# Mutations in a nanobody directed at a WYL domain-containing protein

The binder covers a patch where a helix, a β-strand and adjoining loops meet on the surface of its target, a WYL domain-containing protein from an unclassified Nitrosospira. All structures and binding outcomes here are predicted by computation; none is measured in a laboratory.

Target sequence (possibly one domain of the protein): MFETIKQKNRTGPVPRRTDLETTLCEAIRSKTRIRLHYKNEGHFRTFEPYIIYESAGRILVAGVQIKDDSRTLSTSGWREFEVDWVNTILRIRETFRPDPEFSPFKAKFGTNVICVVDRI

Starting nanobody (VHH): DVQLVESGGGLVQPGGSLRLSCAYSGSISNIIFLDWYRQAPGKERELVAGINIPVGGSADSTNYADSVKGRFTISRDSAKNTVYLQMNSLKPEDTAVYYCNAIVYRGGRRYDYWGQGTQVTVSS

Numbering runs sequentially along each chain and follows no antibody scheme. Residues belong to the binder unless assigned to the target. Each mutant is made from, and compared with, the working design, meaning the best design so far.

## 1. p.Ile32Val

Ile32, in CDR1, rests against target Arg91. The predicted effect of p.Ile32Val is an improvement, and the mutation is kept. Val32 retains the contact with one carbon fewer, which suggests that a compact, β-branched side chain fits more comfortably beside the arginine.

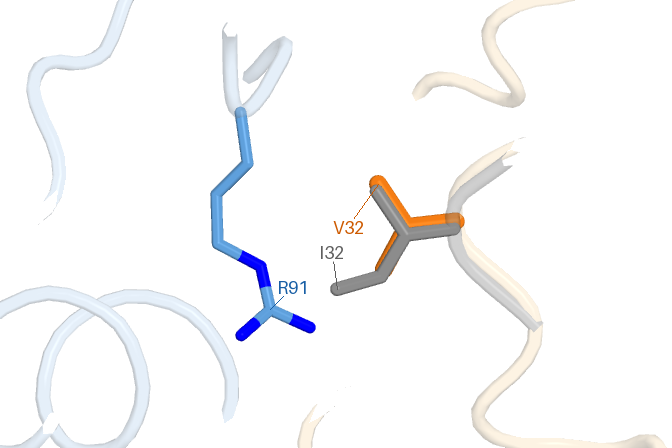
Close-up of p.Ile32Val beside target Arg91, with the old side chain in gray, the new one in orange and the target in blue. Only one of the repeated predictions is pictured each time, with dashes for its possible hydrogen bonds; a bond that most other predictions lack is treated as absent in the text.

## 2. p.Asn52Ser

Asn52, in CDR2, lies against target Leu90 and hydrogen-bonds to the backbone of target Arg91. The p.Asn52Ser mutant is predicted to be a stronger binder than the working design, and replaces it. Ser52 only grazes target Leu90, Arg91 and Arg93, but Asn63 gains a hydrogen bond to target Arg93 and Tyr105 reaches target Thr32. The smaller residue may let the surrounding interface settle, outweighing the local loss.

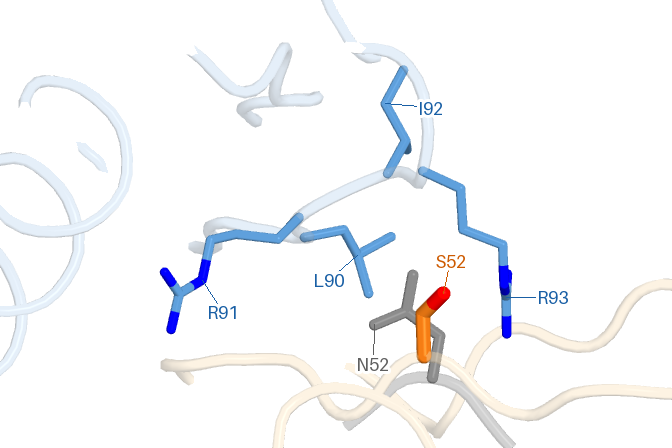
p.Asn52Ser with target Leu90, Arg91, Ile92 and Arg93.

## 3. p.Phe33Ile

Phe33, in CDR1, lies across target Arg91, Ile92 and Arg93. In the model, p.Phe33Ile impairs binding, so the working design is unchanged. Ile33 no longer reaches target Arg91, and Asn63 loses its hydrogen bond. Leu47 now meets target Arg93, while Tyr105 and Arg110 hydrogen-bond to the target backbone, but these gains apparently do not compensate for the broad aromatic ring.

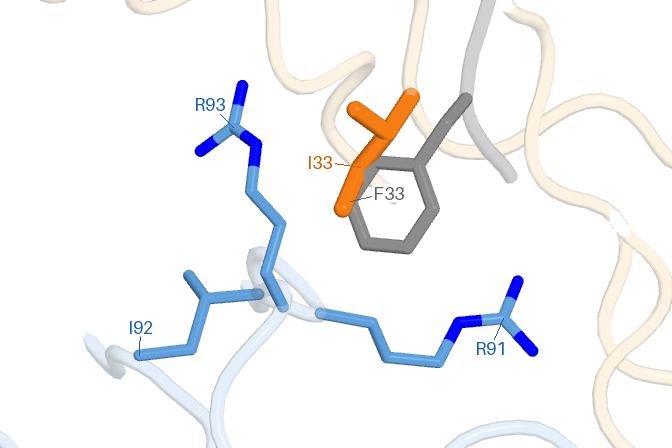
p.Phe33Ile with target Arg91, Ile92 and Arg93.

## 4. p.Ser58Gly

Ser58, in CDR2, sits against target Thr88. The computed binding call for p.Ser58Gly is a gain, and the mutation is carried forward. Gly58 makes little contact, but the backbone of neighbouring Gly57 now hydrogen-bonds to target Thr88. Glycine allows backbone angles that other residues disfavor, which may help the loop adopt this arrangement.

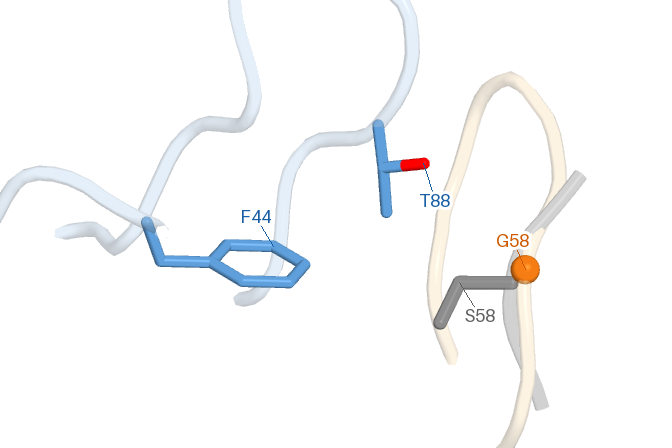
p.Ser58Gly with target Phe44 and Thr88.

## 5. p.Val55Ile/p.Gly57Tyr/p.Tyr105His

In CDR2, Val55 contacts target Asp19 and Thr23 and pairs backbone to backbone with target Ile89, while Gly57 hydrogen-bonds to target Thr88. Tyr105, in CDR3, touches target Ser30, Thr32 and Arg91. With p.Val55Ile/p.Gly57Tyr/p.Tyr105His, the nanobody is predicted to bind far less tightly, and the mutant is dropped. It cannot be placed reliably on the target, so its contacts are unknown. Extra bulk in CDR2 could be disruptive, but no single mutation can be blamed.

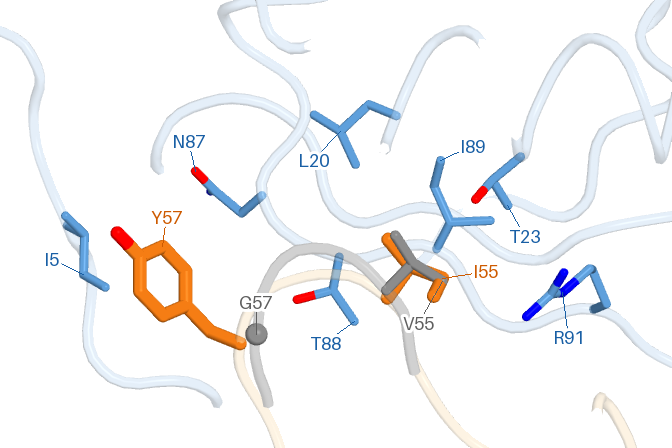
p.Val55Ile/p.Gly57Tyr with target residues including Thr23, Asn87, Thr88 and Ile89.

## 6. p.Phe33Ile

Phe33 still spans target Arg91, Ile92 and Arg93, and p.Phe33Ile now recurs with Gly58 present. By the model's reckoning, the mutant is a weaker binder than the working design, and it is not kept. Ile33 again misses target Arg91 and Leu47 again meets target Arg93; this time Val55 loses target Asp19. The shorter reach of isoleucine, common to both mutants, is a plausible cause.

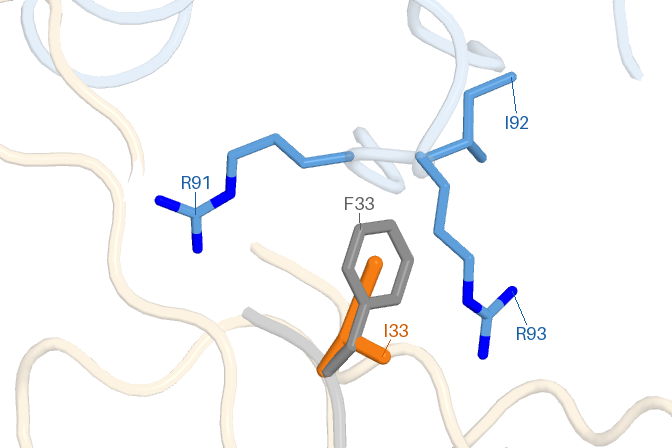
p.Phe33Ile with target Arg91, Ile92 and Arg93, the old binder superposed on the new pose.

## 7. p.Ser29Arg/p.Phe33Ile/p.Tyr105Leu

Ser29, in CDR1, has no persistent target contact. Phe33 covers target Arg91 to Arg93, and Tyr105 touches target Ser30, Thr32 and Arg91. The predicted effect of p.Ser29Arg/p.Phe33Ile/p.Tyr105Leu is an improvement, and all three mutations enter the working design.

Arg29 also makes no lasting contact, Ile33 now reaches target Arg91 as well as Ile92 and Arg93, and Leu105 sits against target Glu26 and Thr32. Ser52 settles onto target Leu90, the Ile53 backbone hydrogen-bonds to target Arg91, and Arg110 hydrogen-bonds to target Thr32, although Val55 loses target Asp19. This mutant alone cannot apportion credit, but it suggests that the fit of Ile33 depends on the residues around it.

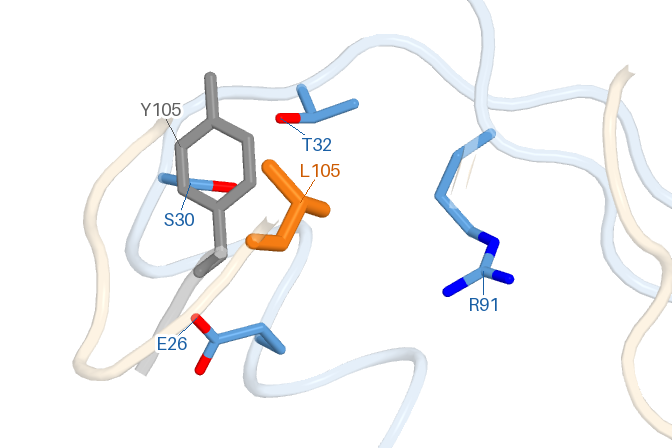
p.Tyr105Leu with target Glu26, Ser30, Thr32 and Arg91.

## 8. p.Asp112Met

Asp112, in CDR3, does not consistently touch the target. The p.Asp112Met mutant is predicted to be a much weaker binder than the working design, and is discarded. No dependable pose emerges, and the contacts do not explain the loss. The aspartate may support the shape of CDR3, or its negative charge may favor this arginine-bearing surface from a distance.

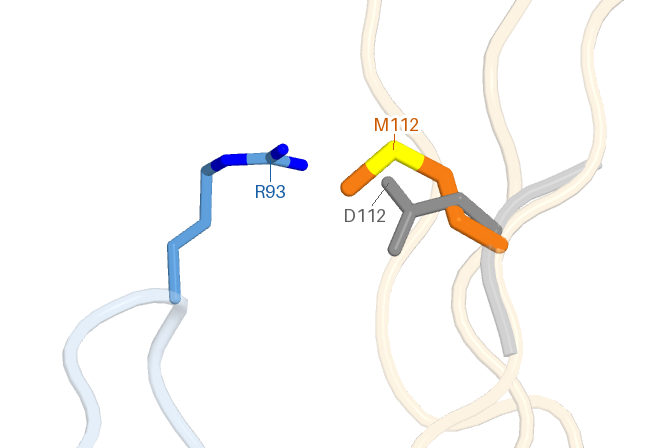
p.Asp112Met with target Arg93, the mutant superposed on the earlier design's pose.

## 9. p.Leu105Tyr

Leu105 contacts target Glu26 and Thr32, and p.Leu105Tyr restores the starting residue while leaving Arg29 and Ile33 in place. The reversion is expected to impair binding severely, so Leu105 stays. Tyr105 keeps these contacts and adds target Ser30, yet Ile33 and Ile53 lose their hold on target Arg91, and Arg110 loses its hydrogen bond to target Thr32. This isolates Leu105 as important in this background, probably because the larger ring keeps other residues from seating.

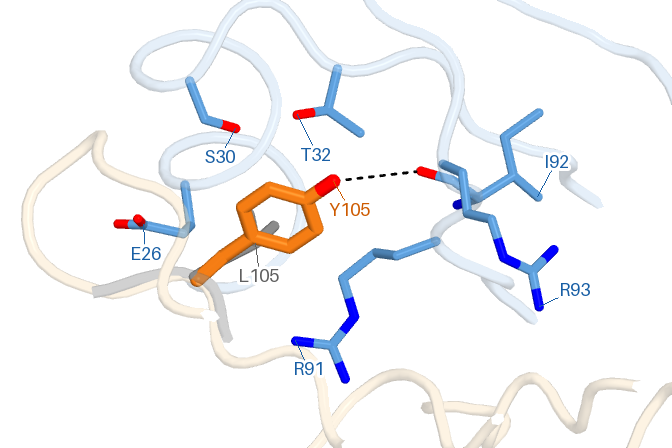
p.Leu105Tyr with target residues including Glu26, Ser30, Thr32 and Arg91.

## 10. p.Val32Leu

Val32 rests against target Arg91. With p.Val32Leu, the modelled nanobody binds far less tightly, and valine is retained. Leu32 still touches the arginine, but Ile33 loses that contact, Ser52 leaves target Leu90, and Leu105 leaves target Thr32. Both isoleucine and leucine fare worse than valine, which points to limited room here.

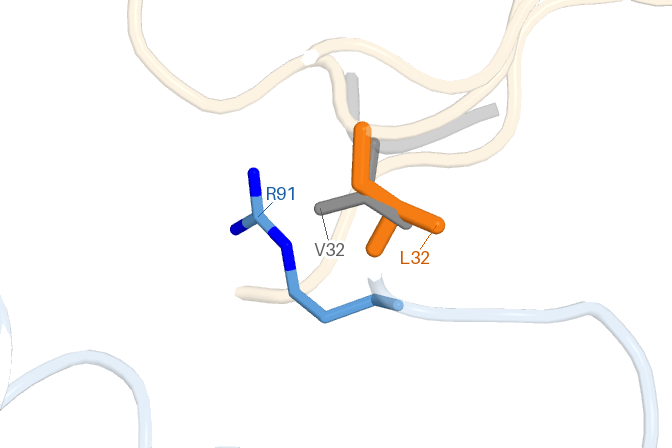
p.Val32Leu with target Arg91.

## 11. p.Arg110Phe

Arg110, in CDR3, hydrogen-bonds to target Thr32 and the backbone of target Arg93, and lies along target Arg93 and Thr95. The computed call for p.Arg110Phe is a large loss of binding, and the arginine remains. The mutant has no well-defined position on the target. A phenyl ring cannot donate hydrogen bonds as the guanidinium group does, so the mutation probably removes a polar anchor.

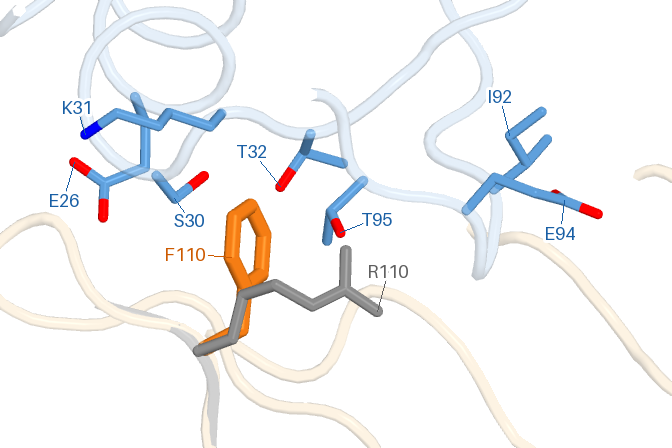
p.Arg110Phe with target residues including Thr32, Ile92 and Thr95, the mutant superposed on the earlier design's pose.

## 12. p.Gly108His

The backbone of Gly108, in CDR3, hydrogen-bonds to target Glu26. By the model's reckoning, the p.Gly108His mutant is a weaker binder than the working design, and it is set aside. His108 leans on target Arg29, but the backbone bonds from positions 107 and 108 to target Glu26 disappear. Glycine probably permits the turn that presents these backbone groups to the carboxylate.

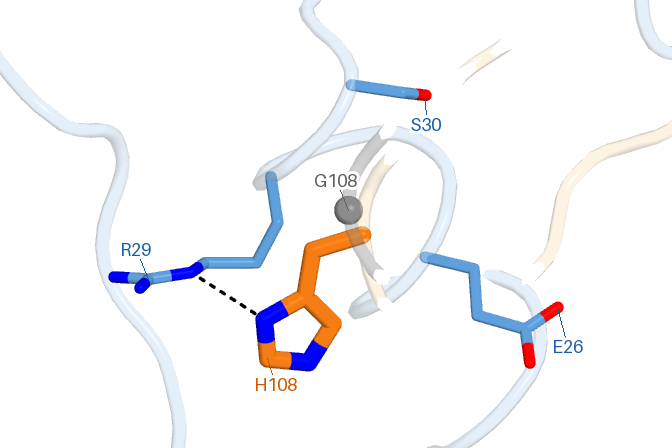
p.Gly108His with target Glu26, Arg29 and Ser30.

## 13. p.Asp112Asn

Asp112 lacks a stable target contact, and p.Asp112Asn removes its charge while nearly preserving its shape. The predicted effect is a severe impairment, so Asp112 is kept. The pose shifts: Asn112 brushes target Arg10, while Ile33, Ser52 and Leu105 lose target Arg91, Leu90 and Thr32, respectively. Since both neutral replacements fare badly, the carboxylate probably matters, although no direct contact shows why.

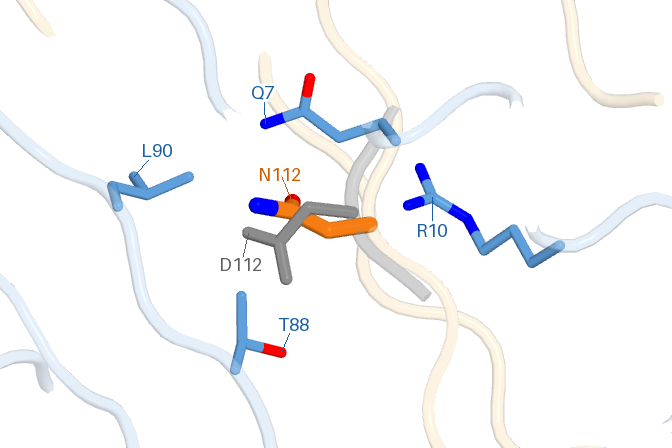
p.Asp112Asn with target Gln7, Arg10, Thr88 and Leu90, the old binder superposed on the new pose.

## 14. p.Asp35Thr/p.Val55Leu/p.Gly56Asn

Asp35, in CDR1, forms a salt bridge with target Arg93. In CDR2, Val55 contacts target Thr23 and pairs with the backbone of target Ile89, while Gly56 skims target Arg17, Leu20 and Asn87. The p.Asp35Thr/p.Val55Leu/p.Gly56Asn mutant is predicted to be a much weaker binder than the working design, and is dropped. It adopts a different pose, with Thr35 grazing target Thr88, Leu55 grazing target Asn40, and Asn56 lacking a consistent partner. Loss of the salt bridge and crowding in CDR2 are both plausible causes, and cannot be separated.

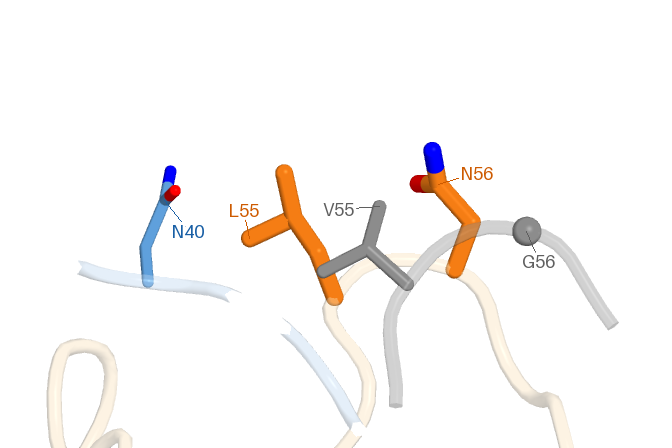
p.Val55Leu/p.Gly56Asn with target Asn40, the old binder superposed on the new pose.

## 15. p.Pro54Leu/p.Gly108Ser/p.Arg110Gln

Pro54, in CDR2, lightly touches target Thr88 to Leu90. Gly108 hydrogen-bonds to target Glu26, and Arg110 engages target Thr32, Arg93 and Thr95. In the model, p.Pro54Leu/p.Gly108Ser/p.Arg110Gln greatly impairs binding, and the working design stands. The nanobody docks differently: Leu54 meets target His37, Gly42 and Phe44, Ser108 has no lasting contact, and Gln110 hydrogen-bonds to the backbone of target Arg91. The loss agrees with the single mutants at positions 108 and 110, though each mutation's share is unknown.

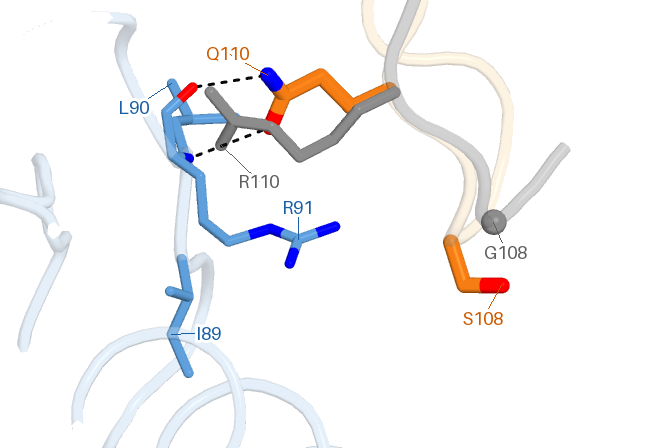
p.Gly108Ser/p.Arg110Gln with target Ile89, Leu90 and Arg91, the old binder superposed on the new pose.

## The best design

The best design is mutant 7, which differs from the start by p.Ser29Arg/p.Ile32Val/p.Phe33Ile/p.Asn52Ser/p.Ser58Gly/p.Tyr105Leu. It is predicted to bind far better than the starting nanobody, through a confidently modelled interface.

Final sequence: DVQLVESGGGLVQPGGSLRLSCAYSGSIRNIVILDWYRQAPGKERELVAGISIPVGGGADSTNYADSVKGRFTISRDSAKNTVYLQMNSLKPEDTAVYYCNAIVLRGGRRYDYWGQGTQVTVSS

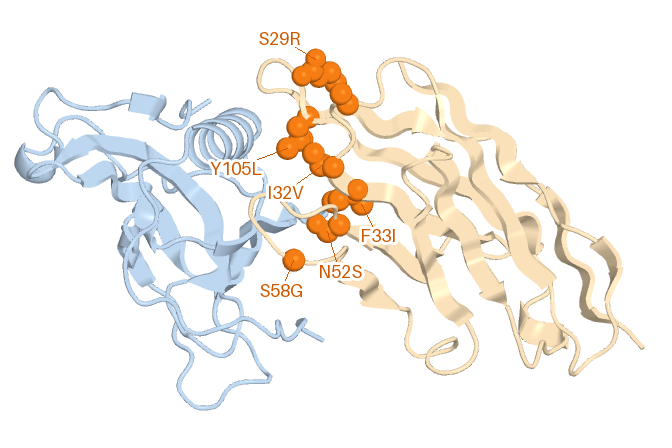
The whole final complex, with the target in pale blue, the binder in pale orange and side chains that differ from the start as orange spheres.

## What this target wants from a binder

The predictions favor compact side chains along the target's strand and adjoining loop, from Asn87 to Arg93. Val32 suits target Arg91, Ser52 fits beside target Leu90, and Gly58 appears to help CDR2 make backbone hydrogen bonds, with Val55 and Gly57 pairing with target Ile89 and Asn87. Position 33 supplies a hydrophobic contact across target Arg91 to Arg93, but isoleucine there is disfavored as a lone change and succeeds only in a design that also carries Leu105. The contribution of Arg29 is unresolved.

At the target's helix, the predictions favor leucine over tyrosine at position 105 alongside Ile33, and glycine at 108, where the backbone of residues 106 to 108 hydrogen-bonds to target Glu26. They also favor keeping Arg110 as a hydrogen-bond donor and Asp112 despite its lack of steady contact. The salt bridge from Asp35 to target Arg93 looks worth preserving, although it is never altered alone.

The changes to avoid, on these predictions, are added bulk at positions 32, 105 and 108 and neutral replacements at 110 and 112. Larger residues at 54 to 57 are also suspect, though that evidence comes only from combined mutations.